A nanobody on catechol-2,3-dioxygenase: reading an interface one mutation at a time

An arginine stands out where this nanobody meets its target: a long, positively charged side chain, with a second arginine just before it in the sequence. The target is catechol-2,3-dioxygenase from Pseudomonadota, an enzyme that cuts open the aromatic ring of catechol. Everything below, structures and rankings alike, is computed by a structure prediction model; no experiment has checked it.

Target, catechol-2,3-dioxygenase: MTPAIGHVALTVRDLPAMTAFYRDTLGLAPLGGDGETARLGAGGRTLLELRGDTAARPRDPRQAGLFHTAFLLPDRADLARWLRHAAENCVRLTGASDHGVSEAIYLDDPEGNGIEIYWDRPASEWQRDDDRIEMFTRRLDLDDLLSLADAPWQGAPEGSSVGHVHLQVGDLDRADGFFAGELALTRTFDGQGGAWYGWNGYHHHLAGNTWNSRGAGPRDPQMAGLAEVVIGDPRRAGQAITDPWGTRFRFV
Starting nanobody: DVQLQESGGGSVQAGGSLTLSCTASGLFFGSSVMGWYRQAPGKERELIATIDIMSPPKYKDSVQGRFIITRDNTGDNTKSTVTLQMNRLKPEDTAVYYCNTEDLFRNRDTWGQGTRVTVSS

Structure prediction before any mutation:
């Protein structure tokens, strides 16, 4: 099996409200939990774990940690149906872009954690140069996308996944040492204050930036937000490692 | 709403340097393009430099190699500061310089009030 993101765990201050948001706004199905945790996903697969902690400090957008969790939908029409759903429910979106390899829509959850929802163009269409994969930021044609919304949104379909996780870090060179070294990722793209990394020719499973976090040290361990990135990699199952800023990666 | 705060500018002799700064609040940089335009007396406003999260900075040919656009942030996703370092200035660089943001999602531009730069021979 090739390595891929399995799911993300978040520490949240308001577990009921956050569970409702990811269920109702994102369309992730409840998969179980207890009074302190909730698991959500698609097709029986966990994509997100929420860990309640009413004593956690509010997220500080300047510290290292989560920039966004990116949920990958199977088809362009799925993204179109979600976009219509968001519009009909007055969901506040923060942005949308065509990145070449993908079309993406951005929003924040109620506690300020960033979310991307996207679909991938076929990998045969990506422009490649050795390990590099062309990506850019261009206007997303929302009218064209919406023309594909031929049915109501009924939740994230089977085949939905966490396609990638974007982190904010204190220093890109140190992040590269960890991502390429300890996670064995390949750098696929360099942007302005950011770097993108993938396994096995995917455009990126992980990205890091310093846009709001340049010079940040280890993050506050009592802060709400990203608790853990769980990577599907059976060859490393049972291992856990921590990046220079305290972000935990666990292999299953 | 996007709010822009421009600073920098002034008068300098040919060969000198100036730095312009523009801070945008209320902007999601992830789907935005920021840049600098200038307008000399009697001429049309022209694009001189742009920056976004992925593409290399782009420059008008006449300033390539002399002007450097950079982005630096010390806040959340709602603020972005862009700096234009202008080196080896020439009299033809005399203009009012405008910070611009293009919101690719909302299909909207926001303009600064303009910062005067005068380069004397």
């Amino acid at each position: 099996m090739t390595p891929a993101i399995g799911h993300v765990a978040l520490t949240v201050r308001d577990l009921p409200a956050m569970t409702a948001f990811y269920r109702d706004t994102l369309g992730l199905a409840p998969l179980g939990g207890d009074g302190e945790t909730a698991r959500l996903g698609a097709g029986g697969r966990t994509l997100l774990e929420l860990r309640g902690d009413t004593a956690a400090r509010p997220r500080d957008p300047r510290q290292a940690g989560l920039f966004h969790t990116a949920f990958l939908l199977p088809d362009r029409a799925d993204l179109a149906r979600w976009l219509r759903h968001a519009a009909e429910n007055c969901v506040r979106l923060t942005g949308a872009s065509d990145h070449g390899v993908s079309e993406a829509i951005y929003l924040d959850d109620p506690e300020g954690n960033g979310i991307e929802i996207y679909w991938d163009r076929p990998a045969s269409e990506w422009q490649r140069d050795d390990d590099r994969i062309e990506m850019f930021t261009r206007r997303l044609d929302l009218d064209d996308l919406l023309s594909l919304a031929d049915a109501p949104w009924q939740g994230a379909p089977e085949g939905s996944s966490v396609g990638h996780v974007h982190l904010q870090v204190g220093d890109l060179d140190r992040a590269d040492g960890f991502f390429a070294g300890e996670l064995a990722l390949t750098r696929t793209f360099d942007g302005q204050g950011g770097a993108w990394y993938g396994w096995n020719g995917y455009h990126h499973h992980l990205a890091g930036n310093t846009w709001n976090s340049r010079g940040a040290g280890p993050r506050d361990p009592q802060m709400a937000g990203l608790a853990e990135v769980v990577i599907g990699d059976p060859r490393r199952a049972g291992q856990a490692i921590t990046d220079p800023w305290g972000t935990r990666f666990r292999f299953v | 709403d996007v709010q822009l705060q421009e600073s920098g500018g002034g008068s300098v002799q040919a060969g000198g340097s100036l730095t312009l700064s523009c801070t945008a609040s209320g902007l999601f940089f992830g789907s935005s393009v920021m840049g600098w335009y200038r307008q000399a007396p009697g001429k049309e406003r022209e694009l001189i430099a742009t920056i976004d999260i992925m593409s290399p900075p782009k420059y008008k040919d006449s300033v390539q190699g002399r002007f450097i656009i950079t982005r630096d942030n010390t806040g959340d996703n709602t603020k972005s500061t862009v700096t234009l370092q202008m080196n080896r200035l020439k009299p033809e660089d005399t203009a009012v310089y405008y910070c611009n943001t293009e919101d690719l999602f909302r299909n909207r531009d926001t303009w600064g009030q303009g910062t005067r730069v005068t380069v004397s021979s």

Residues are numbered sequentially along each chain, not by an antibody scheme. The arginine is R139 of the target, and its neighbor is R138. In the starting design, the binder's third loop (CDR3) covers them: E102 forms a salt bridge with R139, N107 hydrogen-bonds to it, and L104 lies against both arginines and T137. Also in CDR3, F105 reaches L93, G95, A96 and L142. The second loop (CDR2) runs along the target's Q192 and sends M54 in among H99, M135, F136, F189 and W196. The first loop (CDR1) sets F28 against T94, G95 and Y106. Framework residues help at the edge, where D72 pairs with the target's R214 and N77 hydrogen-bonds to N212.

1. What happens if a proline in CDR2 becomes a histidine? The mutation is P56H, and the old proline makes only slight contact with the target's Q192. The mutant ranks far worse, so the starting design remains the best design so far. The model gives no trustworthy placement for H56, so its new contacts cannot be read. With so little contact to lose, the interface does not explain the size of the drop.

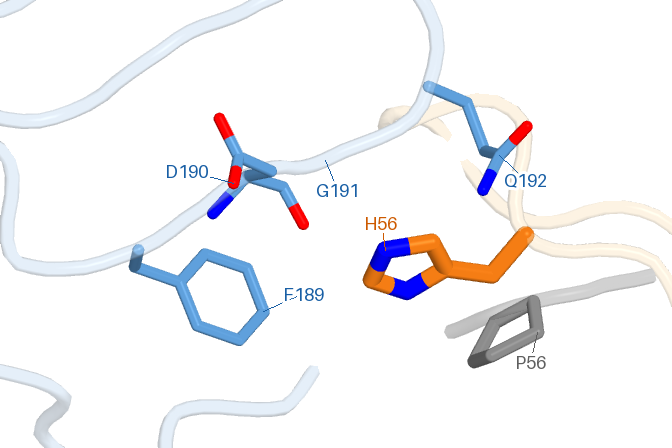
Close-up of P56H, laid onto the earlier design's pose, with target residues F189, D190, G191 and Q192 in blue, the old side chain in gray and the new one in orange. Each close-up shows one of several predicted models, with close polar atoms joined by dashes; the text follows the consensus of the predictions, so the two can differ.

2. Can an aromatic ring take over from the leucine that covers the arginines? The mutation is L104Y in CDR3, where L104 touches the target's T137, R138 and R139. The mutant is predicted to bind far worse, and L104 stays. Again the model cannot settle on a reliable pose, so what Y104 would touch is unknown. One possible reason is size: tyrosine is bulkier than leucine and also carries a polar hydroxyl.

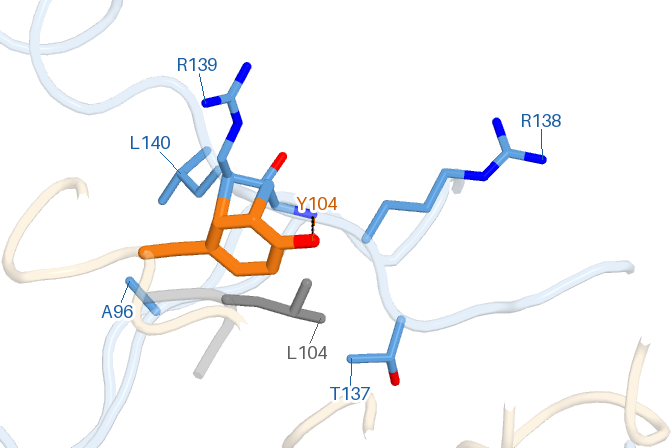
Close-up of L104Y, with target residues A96, T137, R138, R139 and L140 drawn.

3. What does a positive charge do near the target's R139? The mutation is N107R in CDR3, replacing an asparagine that hydrogen-bonds to R139 and rests against it. This mutant is expected to be a far weaker binder, and it is not carried forward. No dependable pose comes out of the model. The likely problem is charge, since arginine beside arginine should repel where the neutral asparagine did not.

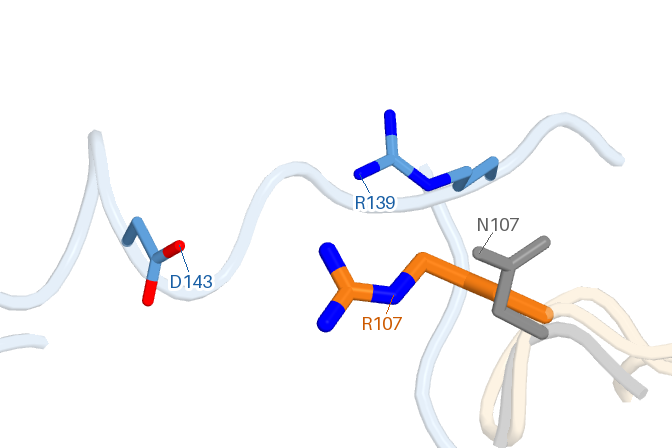
Close-up of N107R, with target residues R139 and D143 drawn.

4. And if the charge that pairs with R139 is reversed? The mutation is E102R, also in CDR3, and the old glutamate holds R139 in a salt bridge. The mutant ranks worse, a plain loss though not among the largest, and E102 is kept. The pose is too uncertain to show where R102 goes. Swapping a negative partner for a positive one would remove the attraction and probably put repulsion in its place.

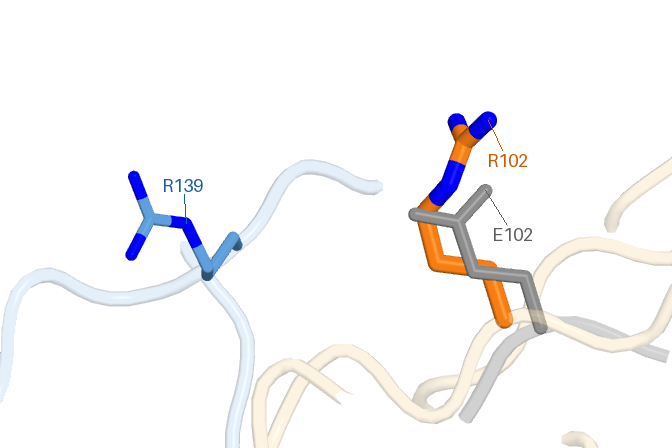
Close-up of E102R, with target residue R139 drawn.

5. Does it matter which greasy side chain fills the pocket under CDR2? The mutation is M54I. The old methionine touches five target residues: H99, M135, F136, F189 and W196. The mutant is predicted to bind far more weakly, so M54 remains. The model offers no firm pose for I54. Both side chains are hydrophobic, so shape is the likelier issue: isoleucine is shorter and branched, and may not fill the space that methionine does.

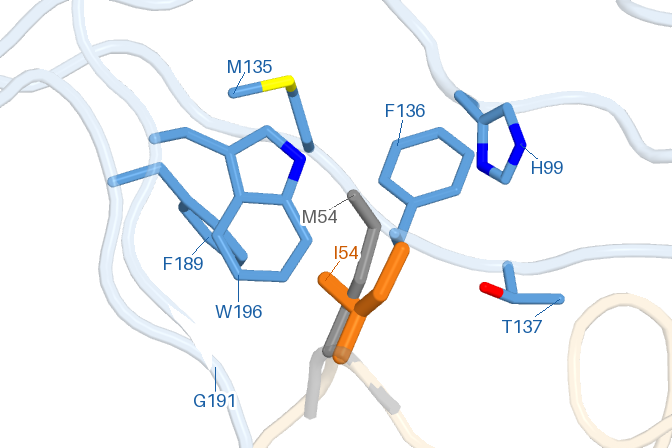
Close-up of M54I, with target residues H99, M135, F136, T137, F189, G191 and W196 drawn.

6. Would a polar side chain do better than a greasy one next door? The mutation is I53N in CDR2. I53 pairs with the target's Q192, backbone to backbone, and lies against W211. The mutant is predicted to bind better, and it becomes the best design so far. N53 keeps both of those contacts and adds a hydrogen bond to the target's T137. That extra bond, which isoleucine's side chain cannot make, is a reasonable explanation for the gain.

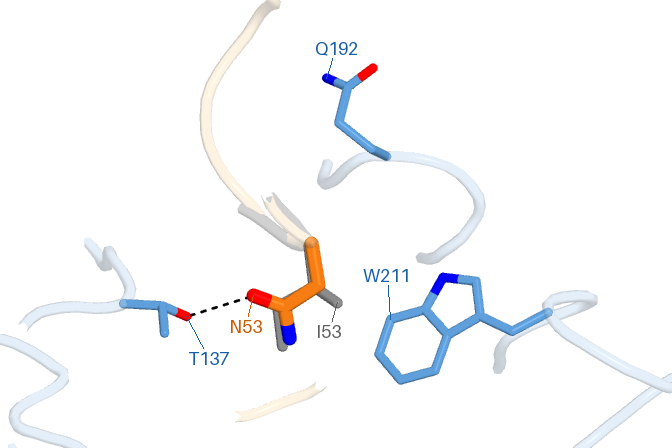
Close-up of I53N, with target residues T137, Q192 and W211 drawn.

7. Can a flexible side chain replace the phenylalanine of CDR3? The mutation is F105M, and the old ring touches the target's L93, G95, A96 and L142. The mutant ranks about the same, so F105 is retained. M105 keeps only L93. Meanwhile CDR1 rearranges: F28 gains F67 but loses G95, S31 gains Y106 and a backbone hydrogen bond to S97, and two other hydrogen bonds, from G30 to S97 and from S31 to A96, disappear. Gains and losses may roughly cancel.

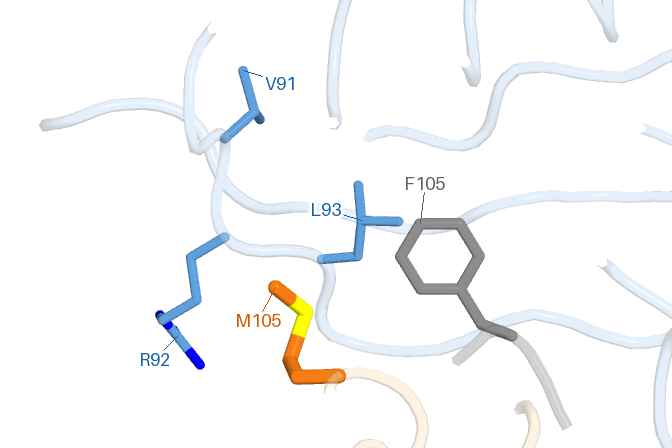
Close-up of F105M, with the old binder laid onto the new pose and target residues V91, R92 and L93 drawn.

8. What if a proline at the end of the Q192 stretch becomes a larger hydrophobic residue? The mutation is P57I in CDR2, where P57 does little more than graze Q192. The mutant is a better predicted binder and is carried forward as the best design so far. I57 now rests properly against Q192, and the binder's I51 does too, while F28 gives up its contact with G95. The fuller hydrophobic cover over Q192 probably accounts for the improvement.

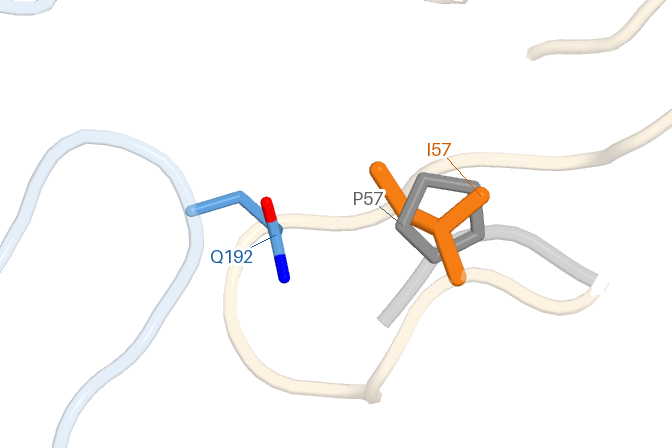
Close-up of P57I, with target residue Q192 drawn.

9. Does one more hydrogen-bonding side chain help CDR2? The mutation is S55N. The old serine uses its backbone, not its side chain, to hydrogen-bond to the target's Q192. The mutant shows no real change in rank, so S55 stays. Yet N55 keeps that backbone bond, touches F136, and adds a side-chain hydrogen bond to the backbone of T137; N77 also gains contact with F67. More contacts bring no predicted benefit here, and the contacts themselves do not say why.

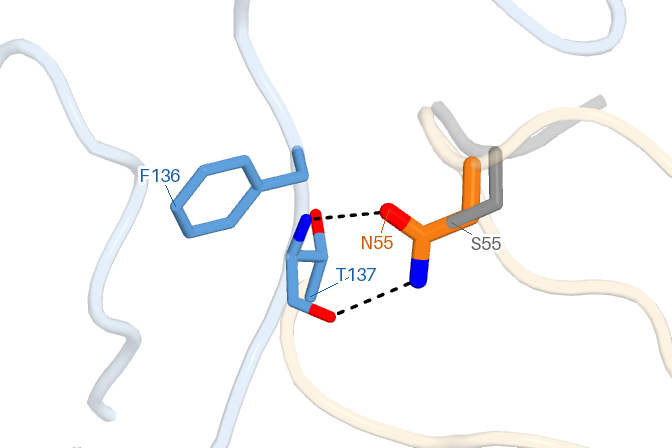
Close-up of S55N, with target residues F136 and T137 drawn.

10. Is an aromatic ring needed against the target's W211? The mutation is F29I in CDR1, and F29 lies against that tryptophan. The mutant is predicted to bind more tightly and becomes the best design so far. I29 touches the same residue, W211, and no other contact is seen to change. So a smaller, branched hydrophobic side chain appears to suit this spot, but the contacts do not explain why it is preferred.

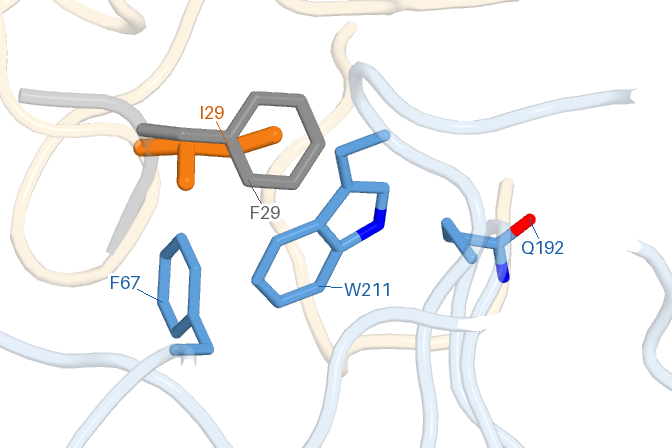
Close-up of F29I, with target residues F67, Q192 and W211 drawn.

11. Can a long, charged side chain cover the two arginines? The mutation is L104K, at the CDR3 position where leucine touches T137, R138 and R139. The mutant is expected to be a much weaker binder, and L104 is kept. K104 holds on to R139 alone, and contacts elsewhere go as well: G30 to S97, S31 to G95 and I57 to Q192. A lysine beside two arginines likely adds repulsion, whereas leucine is uncharged and compact.

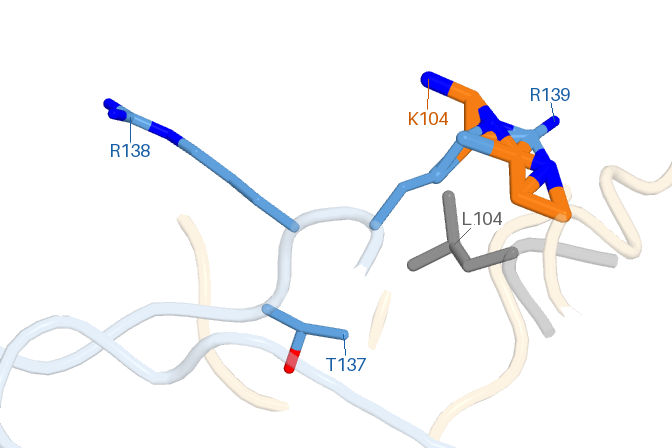
Close-up of L104K, with target residues T137, R138 and R139 drawn.

12. Is there room for a large ring at the tip of CDR1? The mutation is S31F, and the small serine sits against the target's G95 and A96. The mutant ranks far worse, so S31 remains. F31 moves its contact to Y106 and leaves G95 and A96. F28 loses F67, G30 loses its backbone hydrogen bond to S97, and N53 loses its hydrogen bond to T137. The bulk of phenylalanine probably disturbs a close fit that serine allows.

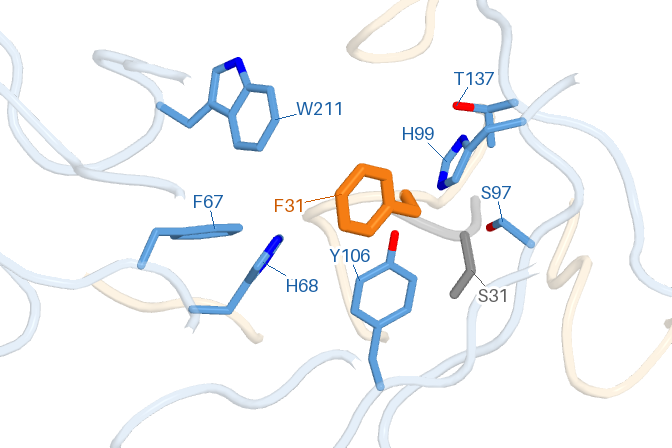
Close-up of S31F, with target residues F67, H68, S97, H99, Y106, T137 and W211 drawn.

13. Will methionine do the work of the other CDR1 phenylalanine? The mutation is F28M, replacing a ring that lies against the target's F67 and Y106. This mutant is a far poorer predicted binder and is set aside. M28 touches T94 instead. S55 gains a hydrogen bond to the backbone of T137, but I29 loses W211, G30 loses S97 and S31 loses G95. An aromatic side chain probably suits the two aromatic residues, F67 and Y106, better than methionine does.

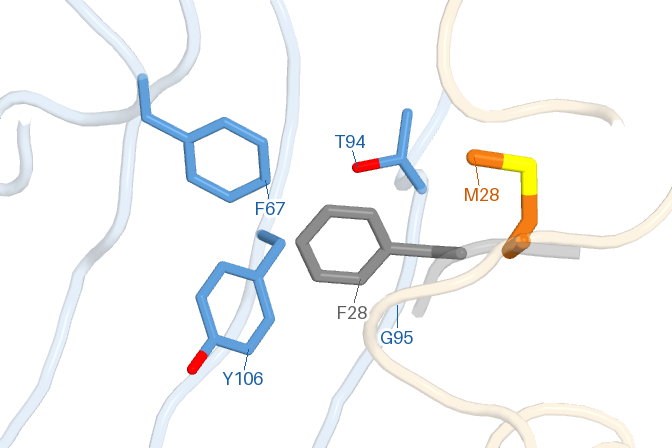
Close-up of F28M, with target residues F67, T94, G95 and Y106 drawn.

14. Does a longer hydrophobic side chain grip Q192 any better? The mutation is I51M in CDR2, where I51 rests on Q192. The mutant is level with the best design so far, so I51 is kept. M51 makes the same contact. At the framework edge, N77 trades its contacts with N212, including a hydrogen bond, for contact with F67. Either hydrophobic side chain seems able to cover Q192.

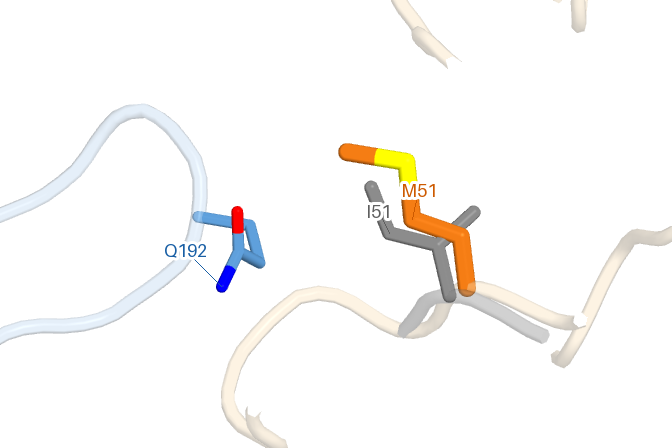
Close-up of I51M, with target residue Q192 drawn.

The overall best is therefore the design carrying I53N, P57I and F29I, which ranks far better than the starting nanobody.

Final nanobody: DVQLQESGGGSVQAGGSLTLSCTASGLFIGSSVMGWYRQAPGKERELIATIDNMSPIKYKDSVQGRFIITRDNTGDNTKSTVTLQMNRLKPEDTAVYYCNTEDLFRNRDTWGQGTRVTVSS

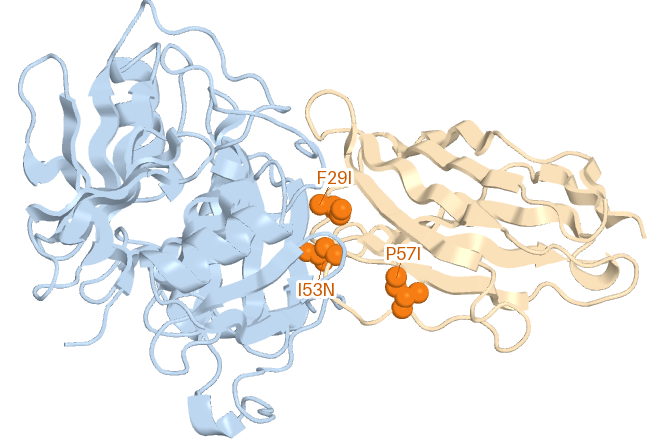
The whole final complex, with the target in pale blue, the binder in pale orange, and the side chains that differ from the start as orange spheres.

What does this target want from a binder? Around R138 and R139, the predictions favor a compact, uncharged, hydrophobic side chain at 104, a negative one at 102 and a neutral polar one at 107. Added positive charge ranks worse at all three positions, and tyrosine at 104 fares no better.

Along CDR2, they favor methionine at 54 in its largely hydrophobic pocket, asparagine at 53 to reach T137 while staying on W211, and isoleucine at 57 against Q192. Position 51 accepts isoleucine or methionine, and position 55 accepts serine or asparagine. Proline at 56 is best left alone, though the reason is unclear.

In CDR1, the predictions favor an aromatic residue at 28 for F67 and Y106, isoleucine at 29 against W211, and a small residue at 31 beside G95 and A96. In CDR3, phenylalanine and methionine rank alike at 105. The framework contacts, such as D72 with R214, were never varied, so their worth remains untested.

The broader lesson is to match charge, size and polarity to each patch, and not to count contacts alone: S55N gains several without ranking better, while F29I ranks better with the same ones.